# Nanobody binding to a Caulobacteraceae DUF1285 protein

The target is a DUF1285 domain-containing protein from Caulobacteraceae, and the sequence used may be one domain of it. The binding site combines helices, strands and loops, with both hydrophobic and charged side chains. The binder is a 112-residue nanobody (VHH), numbered sequentially rather than by an antibody scheme.

Target sequence: MTDQTSNGGLSAVAKAANQAAIQAPGRGLPPVHLWNPEHCGDIDIVIRRDGVWMHEGSPIGRKELVRLFSTVLRKDPDGYHLVTPVEKLKIAVEDL

Starting nanobody: EVQLVESGGGLVQAGGSLRLSCVASGIDDFRLTNAWYRQPPGNERDWVATIFMSETTYADSVKGRFTVSRDNAKNTLYLQMNSLEPEDTATYYCWDRVHGIWGQGTLVTVSS

In silico complex, binder last:
Amino acid sequence: MTDQTSNGGLSAVAKAANQAAIQAPGRGLPPVHLWNPEHCGDIDIVIRRDGVWMHEGSPIGRKELVRLFSTVLRKDPDGYHLVTPVEKLKIAVEDL
Amino acid sequence: EVQLVESGGGLVQAGGSLRLSCVASGIDDFRLTNAWYRQPPGNERDWVATIFMSETTYADSVKGRFTVSRDNAKNTLYLQMNSLEPEDTATYYCWDRVHGIWGQGTLVTVSS
């Protein structure tokens, strides 16, 4: 089972990312490169080249969410993900 | 192949300014999440500032004195340090969140 439901998507990811940020030493960035969570999935998030984050085709308007998600970005061989200790969610990054 | 190289460190008197640079090579997405950290002599590495696109955040100890910026066309991250104090003495490191890569560091020494 490679997918956790994205139902309620942004709230669940925000909760997981916020918990990961609390674990960060010295209020720096979370150590996402140390995590290898068992639960993998996708979330319909696209980072446009202009820096706007889209969720299900609409801009994410809350800057605090975008800032939080930006702290848990990781590029793995198969693409970009939001990574927490408990899950890894594939996203898209536009226009390289 | 992927490298971050810091420069601009040196000896500066208290109250002075320095601008650090970090040039990225082998990275085609050096516009996402980047940060500066510093390691004072004999201490652990401390977070200084983060930039994502045009959004910046700072450690309380450096707010108002340090400014992080990035030139995406040059793949270069900057840290402008003003009103330097002896406690700012450290090796400063560039960090790319997305790839998990550190630079080798540049030493800043602030004398009284």

All structures and binding changes here are computational predictions, not experimental observations. Each variant makes one mutation in the template, the best design so far, and is compared with it. The template begins as the starting nanobody and changes only where stated.

## CDR3 and CDR1 around the target's Tyr80 and Ser70

V98I enlarges a CDR3 valine that rests against the target's Leu73, Lys75 and Tyr80 and forms a backbone-to-backbone hydrogen bond with Lys75. The mutation is predicted to weaken binding. The variant cannot be placed reliably, perhaps because the extra carbon crowds a snug fit.

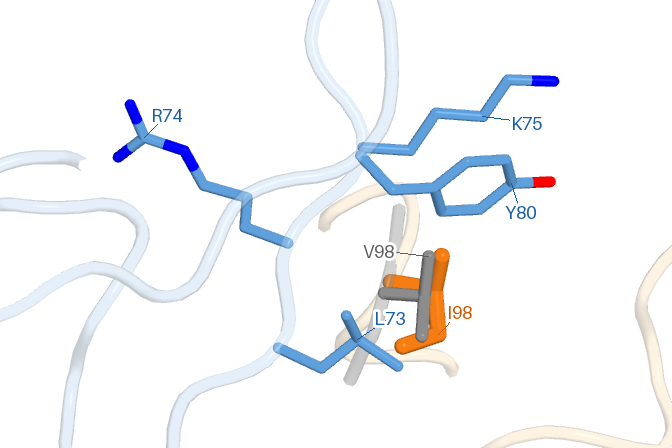
V98I beside the target's Leu73, Arg74, Lys75 and Tyr80, with the old side chain gray, the new one orange and target residues blue. Only one of the repeated predictions is pictured each time, with dashes for its possible hydrogen bonds; the text counts only contacts that most of the models share.

R31Y replaces a CDR1 arginine that hydrogen-bonds to the backbone of the target's Glu94 and lies against Leu96. Affinity is expected to drop sharply, and no dependable binding mode emerges. A rigid tyrosine probably cannot reproduce arginine's reach and hydrogen-bond donors.

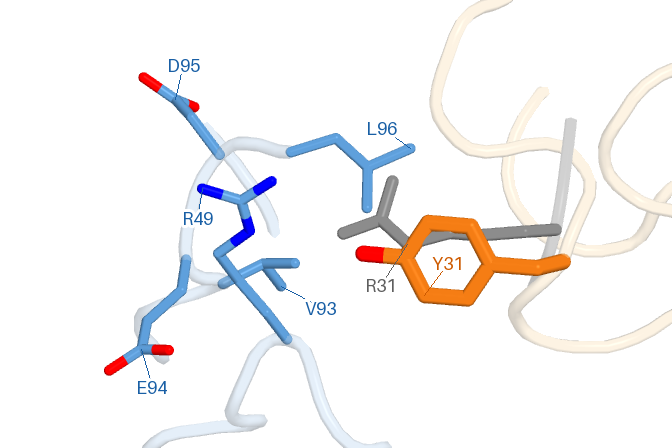
R31Y with the target's Arg49, Glu94 and Leu96.

T33I removes the hydroxyl from a CDR1 threonine that hydrogen-bonds to the backbone of the target's Ser70. This is predicted to be strongly deleterious. The complex is too uncertain to interpret, but isoleucine keeps threonine's branching, so the missing hydroxyl or added bulk is the likely cause.

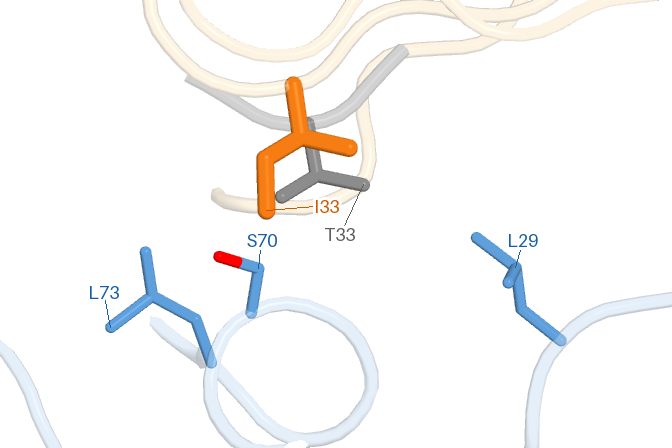
T33I near the target's Leu29, Ser70 and Leu73.

D29I puts a hydrophobic side chain in place of a CDR1 aspartate that touches the target's Tyr80 and hydrogen-bonds to it. Much weaker binding is predicted, with no well-defined complex. Isoleucine's side chain cannot hydrogen-bond, which may explain the loss.

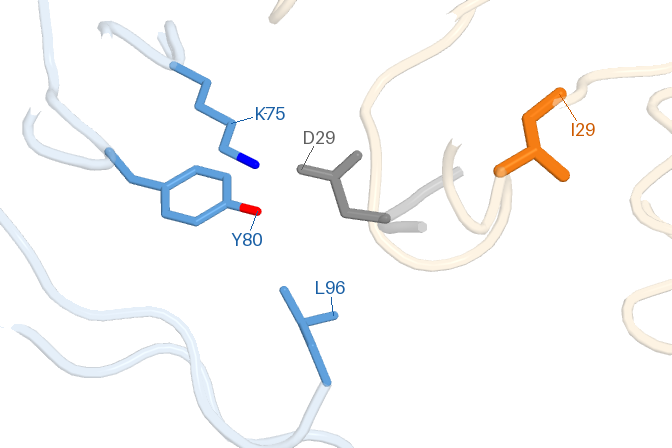
D29I, overlaid on the earlier design's pose, with the target's Lys75, Tyr80 and Leu96.

T33W introduces a large indole where the binder's threonine bonds to the target's Ser70 backbone. It is expected to reduce affinity greatly. The variant's position on the target is unresolved; together with T33I, this suggests a need for a small, polar side chain.

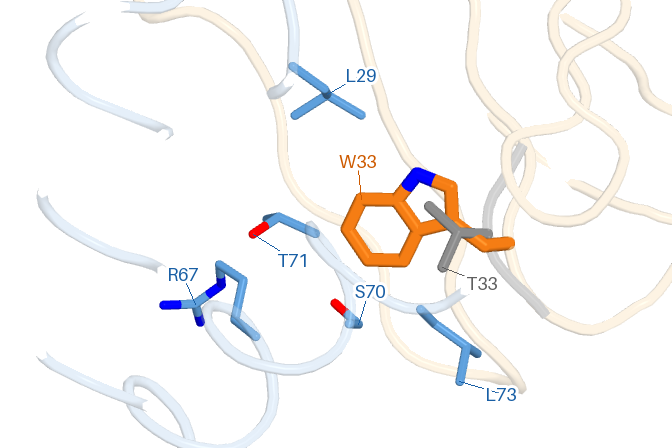
T33W among the target's Leu29, Arg67, Ser70, Thr71 and Leu73.

## CDR2, CDR3 and CDR1 along the target's Arg67 to Tyr80

T57N changes a CDR2 threonine that only grazes the target's Arg67. The mutation is predicted to weaken binding severely and leaves no credible docking arrangement. So faint a contact does not explain an effect this large.

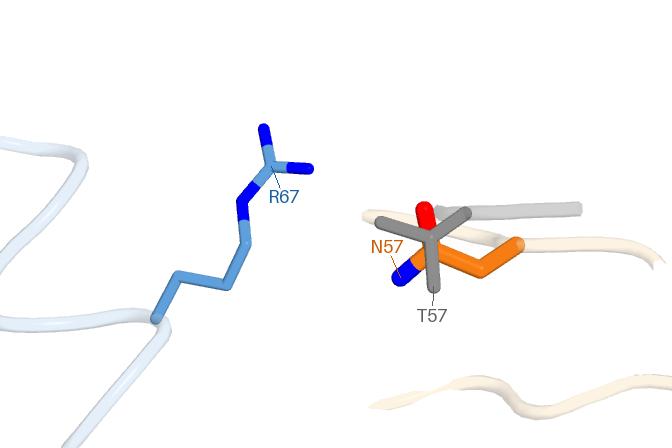
T57N next to the target's Arg67.

E55Q neutralizes a CDR2 glutamate that forms a salt bridge with the target's Arg67. The predicted effect is strongly deleterious, and the binding mode becomes uncertain. Glutamine has nearly the same shape, so this template seems to depend on the charge.

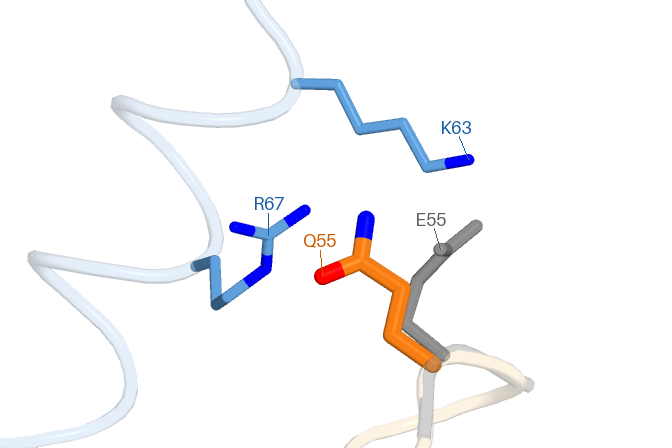
E55Q with the target's Lys63 and Arg67.

R97Y alters a CDR3 arginine that lies against the target's Leu29, Val32 and Leu73 and hydrogen-bonds to the backbones of Pro30 and Thr71. A large reduction in affinity is expected. No trustworthy complex results, possibly because the long, rigid phenol fits poorly among these residues.

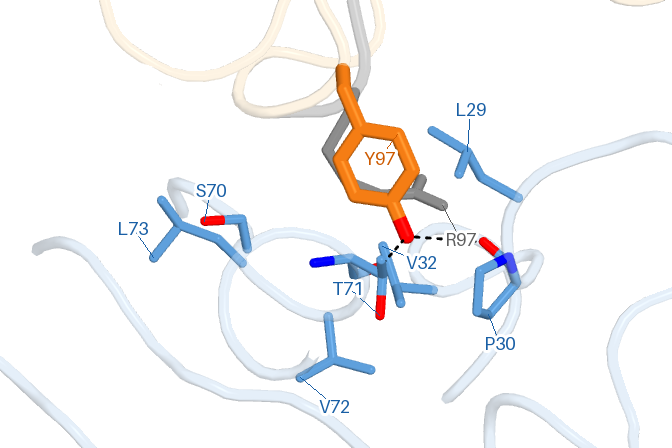
R97Y with the target's Leu29, Pro30, Val32, Thr71 and Leu73.

V98S places a small polar residue where the binder's valine meets the target's Leu73, Lys75 and Tyr80. Binding is predicted to weaken, and the variant has no clear placement. Serine offers less hydrophobic surface; since isoleucine also fares worse, valine's size appears well matched.

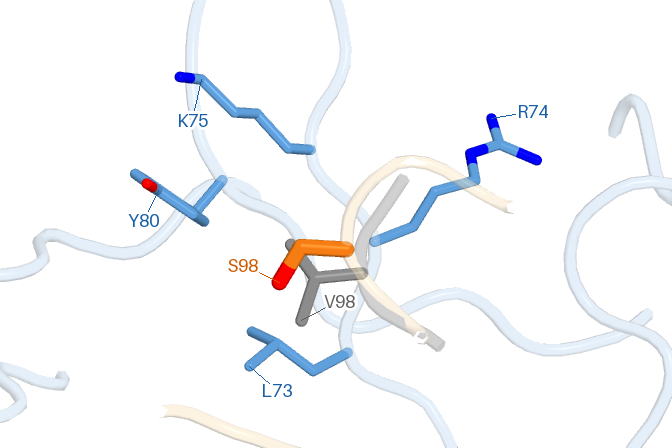
V98S beside the target's Leu73, Arg74, Lys75 and Tyr80.

E55V swaps the binder glutamate paired with the target's Arg67 for a short hydrophobic residue. It is predicted to be highly deleterious. The complex is again poorly defined, consistent with the starting nanobody relying on that salt bridge.

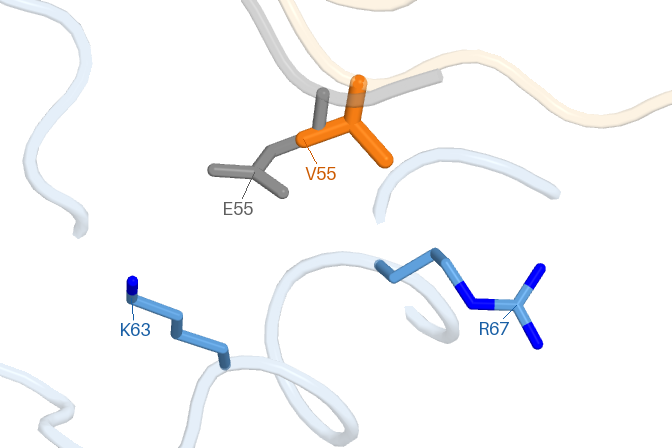
E55V with the target's Lys63 and Arg67.

L32T shortens a CDR1 leucine that nestles against the target's Leu73 and Tyr80. The mutation is expected to reduce affinity. Its contacts cannot be read with confidence, but a smaller, more polar residue would plausibly cover this hydrophobic patch less well.

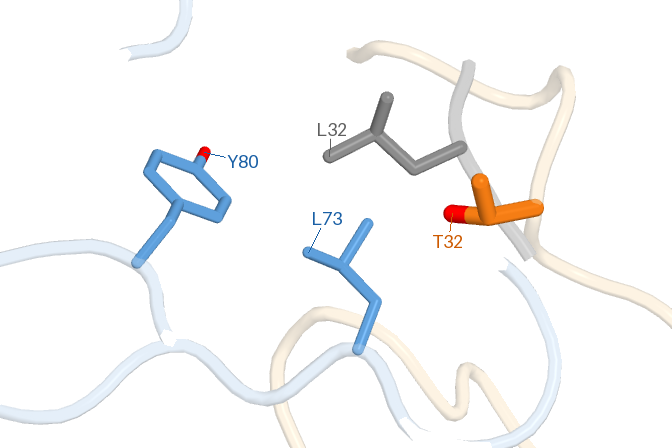
L32T against the target's Leu73 and Tyr80.

## CDR2 and CDR1 near the target's Trp53, Arg67 and Tyr80

F52A removes a CDR2 aromatic ring that presses on the target's Trp53 and Ser70. It is predicted to strengthen binding, and this variant becomes the template. Alanine only brushes the target's Arg67 and Ser70, but the binder's Met53 now reaches the target's Trp53, and the binder's Thr33 meets the target's Leu29. Removing the ring may let these neighbours settle closer, outweighing a new like-charge approach between the binder's Asp28 and the target's Asp95.

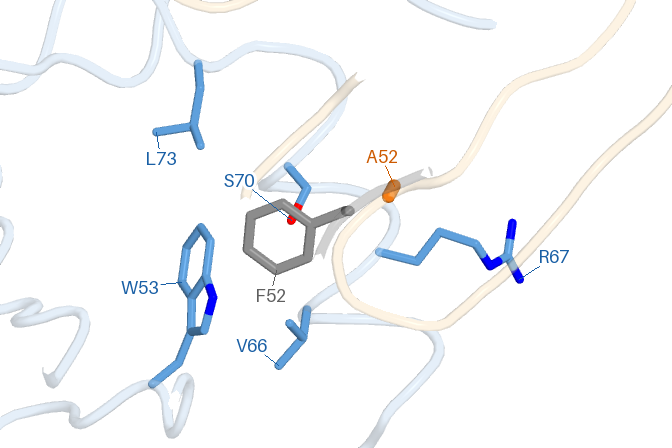
F52A with the target's Trp53, Val66, Arg67, Ser70 and Leu73.

D29E lengthens the binder aspartate that touches and hydrogen-bonds to the target's Tyr80, keeping its charge. The change is predicted to be deleterious. Glutamate still touches Tyr80 but loses the hydrogen bond, and it replaces the binder's Asp28 as the acid near the target's Asp95. The binder's Val98 gains contact with the target's Arg74, apparently too little to compensate.

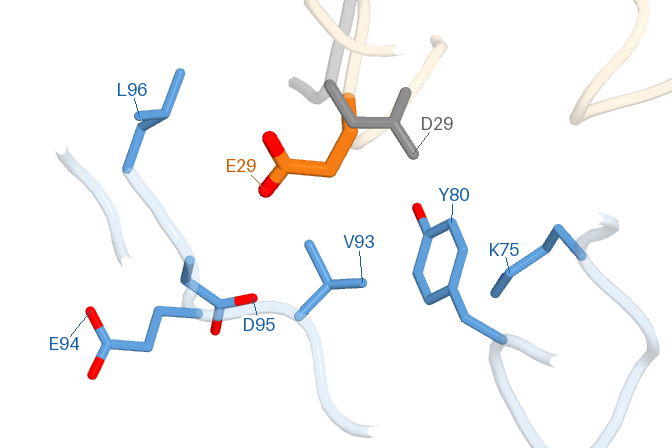
D29E with the target's Lys75, Tyr80 and Asp95.

E55D shortens the CDR2 glutamate, which in the current template forms a salt bridge with the target's Lys63 and leans on Arg67. It is expected to enhance affinity and is carried forward. Aspartate keeps the Lys63 bridge and also rests against that lysine. The binder's Thr57 gains contact with the target's Arg67, and the binder's Trp95 and Arg97 backbone engage the target's His33, while the binder's Thr50 leaves the target's Leu29. The shorter acid may allow better seating overall.

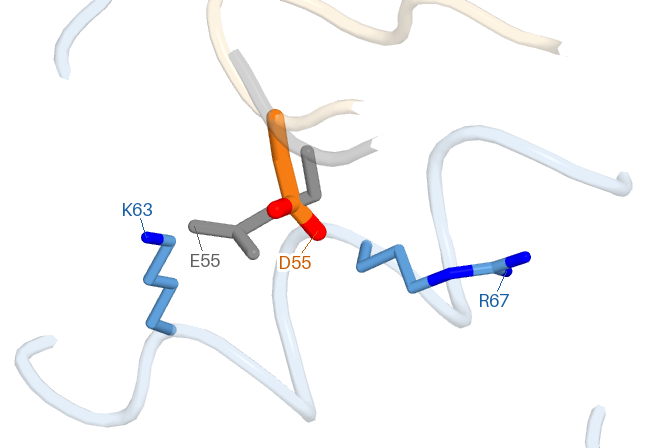
E55D with the target's Lys63 and Arg67.

D29Y puts an aromatic ring in place of the binder aspartate bonded to the target's Tyr80. A steep loss of affinity is predicted, and no convincing complex forms in the model. With isoleucine and glutamate also disfavoured, the position seems to need aspartate's short reach as well as its polarity.

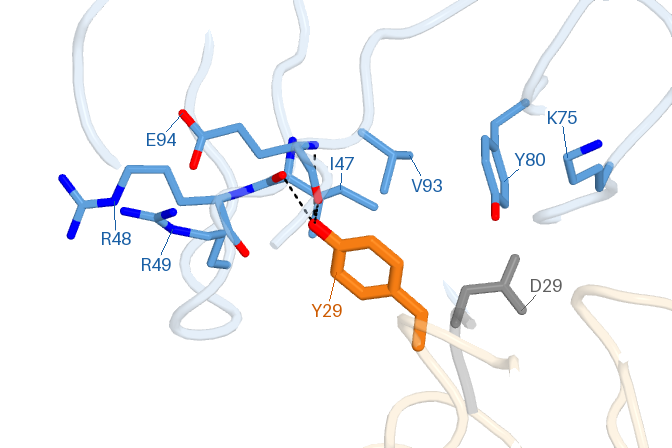
D29Y with the target's Arg49, Lys75, Tyr80 and Glu94.

## CDR3 and CDR2 around the target's Ser70 and Thr71

R97H replaces the CDR3 arginine that contacts the target's Leu29, Val32 and Leu73, hydrogen-bonds to the Pro30 and Thr71 backbones, and now bonds to His33 through its own backbone. The mutation is predicted to strengthen binding greatly, giving a new template. Histidine gives up the target's Pro30 and Leu73, keeps the other interactions and adds close contact with Thr71. The binder's Thr50 regains the target's Leu29, and the binder's Val98 reaches the target's Arg74. A compact ring that can still bond to Thr71 probably fits better than either arginine or tyrosine.

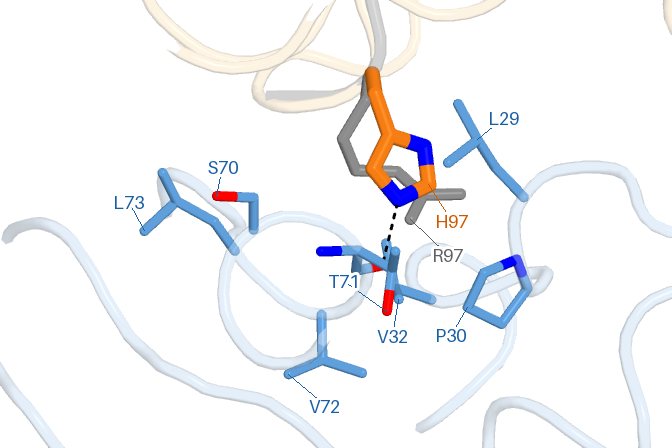
R97H with the target's Leu29, Pro30, Val32, Thr71 and Leu73.

D55V removes the CDR2 acid, whose salt-bridge partner in this template is the target's Arg67. It is predicted to be neutral, so aspartate stays. Valine rests on Arg67, while the binder's Leu32, Met53 and Thr57 lose contact with the target's Tyr80, Ile47 and Arg67, respectively. The binder's Asp28 also nears the target's Asp95. These contacts do not explain the tolerance, but the contrast with E55V suggests that the intervening mutations have made the salt bridge less important.

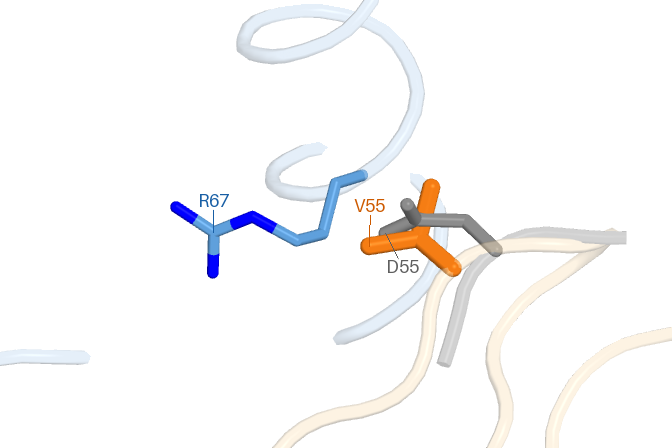
D55V next to the target's Arg67.

A52Q extends the CDR2 alanine, which makes only slight contact with the target's Ser70. Affinity is expected to remain about the same, and the template is unchanged. Glutamine lies against Ser70 and hydrogen-bonds to the target's Arg67 backbone, but the binder's Met53 loses contact with the target's Gly51. The gains and the loss may cancel.

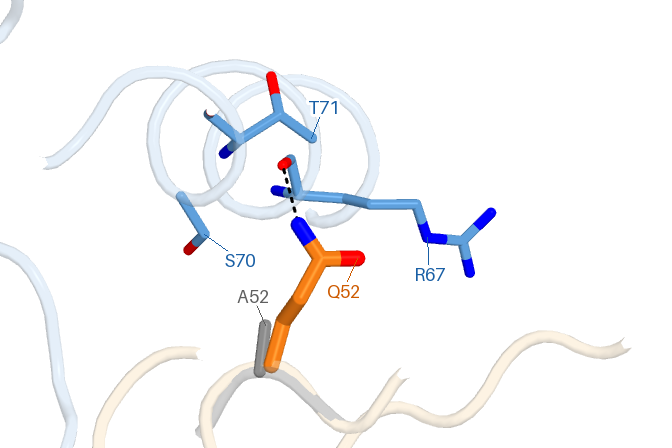
A52Q with the target's Arg67, Ser70 and Thr71.

M53Q makes a polar residue of the CDR2 methionine that covers the target's Ile47, Gly51 and Trp53. No appreciable change in binding is predicted, and methionine is retained. Glutamine keeps the Gly51 contact and hydrogen-bonds to the target's Ser70, which may offset the lost hydrophobic contacts.

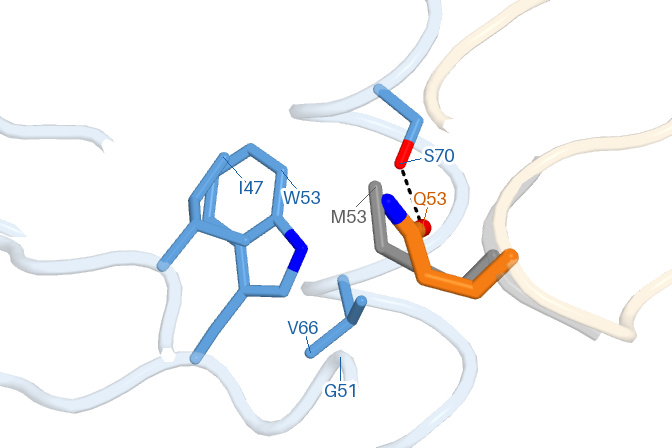
M53Q with the target's Ile47, Gly51, Trp53, Val66 and Ser70.

## The interface as a whole

The best design carries F52A, E55D and R97H. It has a confidently modelled interface and is predicted to bind much more strongly than the starting nanobody.

Final nanobody: EVQLVESGGGLVQAGGSLRLSCVASGIDDFRLTNAWYRQPPGNERDWVATIAMSDTTYADSVKGRFTVSRDNAKNTLYLQMNSLEPEDTATYYCWDHVHGIWGQGTLVTVSS

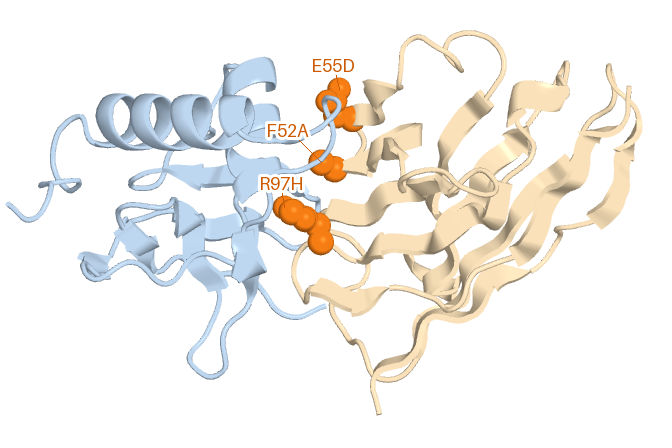
The final complex, with the target pale blue, the binder pale orange and side chains that differ from the start as orange spheres.

In CDR1, the predictions favor keeping the original side chains. The binder's Asp29 supplies a short hydrogen-bonding acid to the target's Tyr80, and Leu32 covers the target's Leu73 and Tyr80. The binder's Arg31 reaches the backbones of the target's Arg48, Arg49 and Glu94, while Thr33 offers a small hydroxyl to the target's Ser70 backbone. Bulky or hydrophobic replacements at binder positions 29, 31 and 33 carry large predicted penalties.

In CDR3, they favor a compact, hydrogen-bonding histidine at 97, among the target's Leu29, Val32 and Thr71, and disfavor tyrosine there. At binder position 98, valine suits the target's Leu73, Lys75 and Tyr80 better than isoleucine or serine. The framework's Tyr37 and Trp47 contact the target's loop from Arg27 to Leu29, but their importance is untested.

In CDR2, the predictions favor alanine or glutamine over phenylalanine at 52, accept methionine or glutamine at 53, and prefer threonine to asparagine at 57. At 55 they favor aspartate over glutamate near the target's Lys63 and Arg67, although valine does about as well once the rest of the interface has improved. Across the site, they favor closely sized side chains that preserve hydrogen bonds to the target's backbone and Tyr80 over added bulk.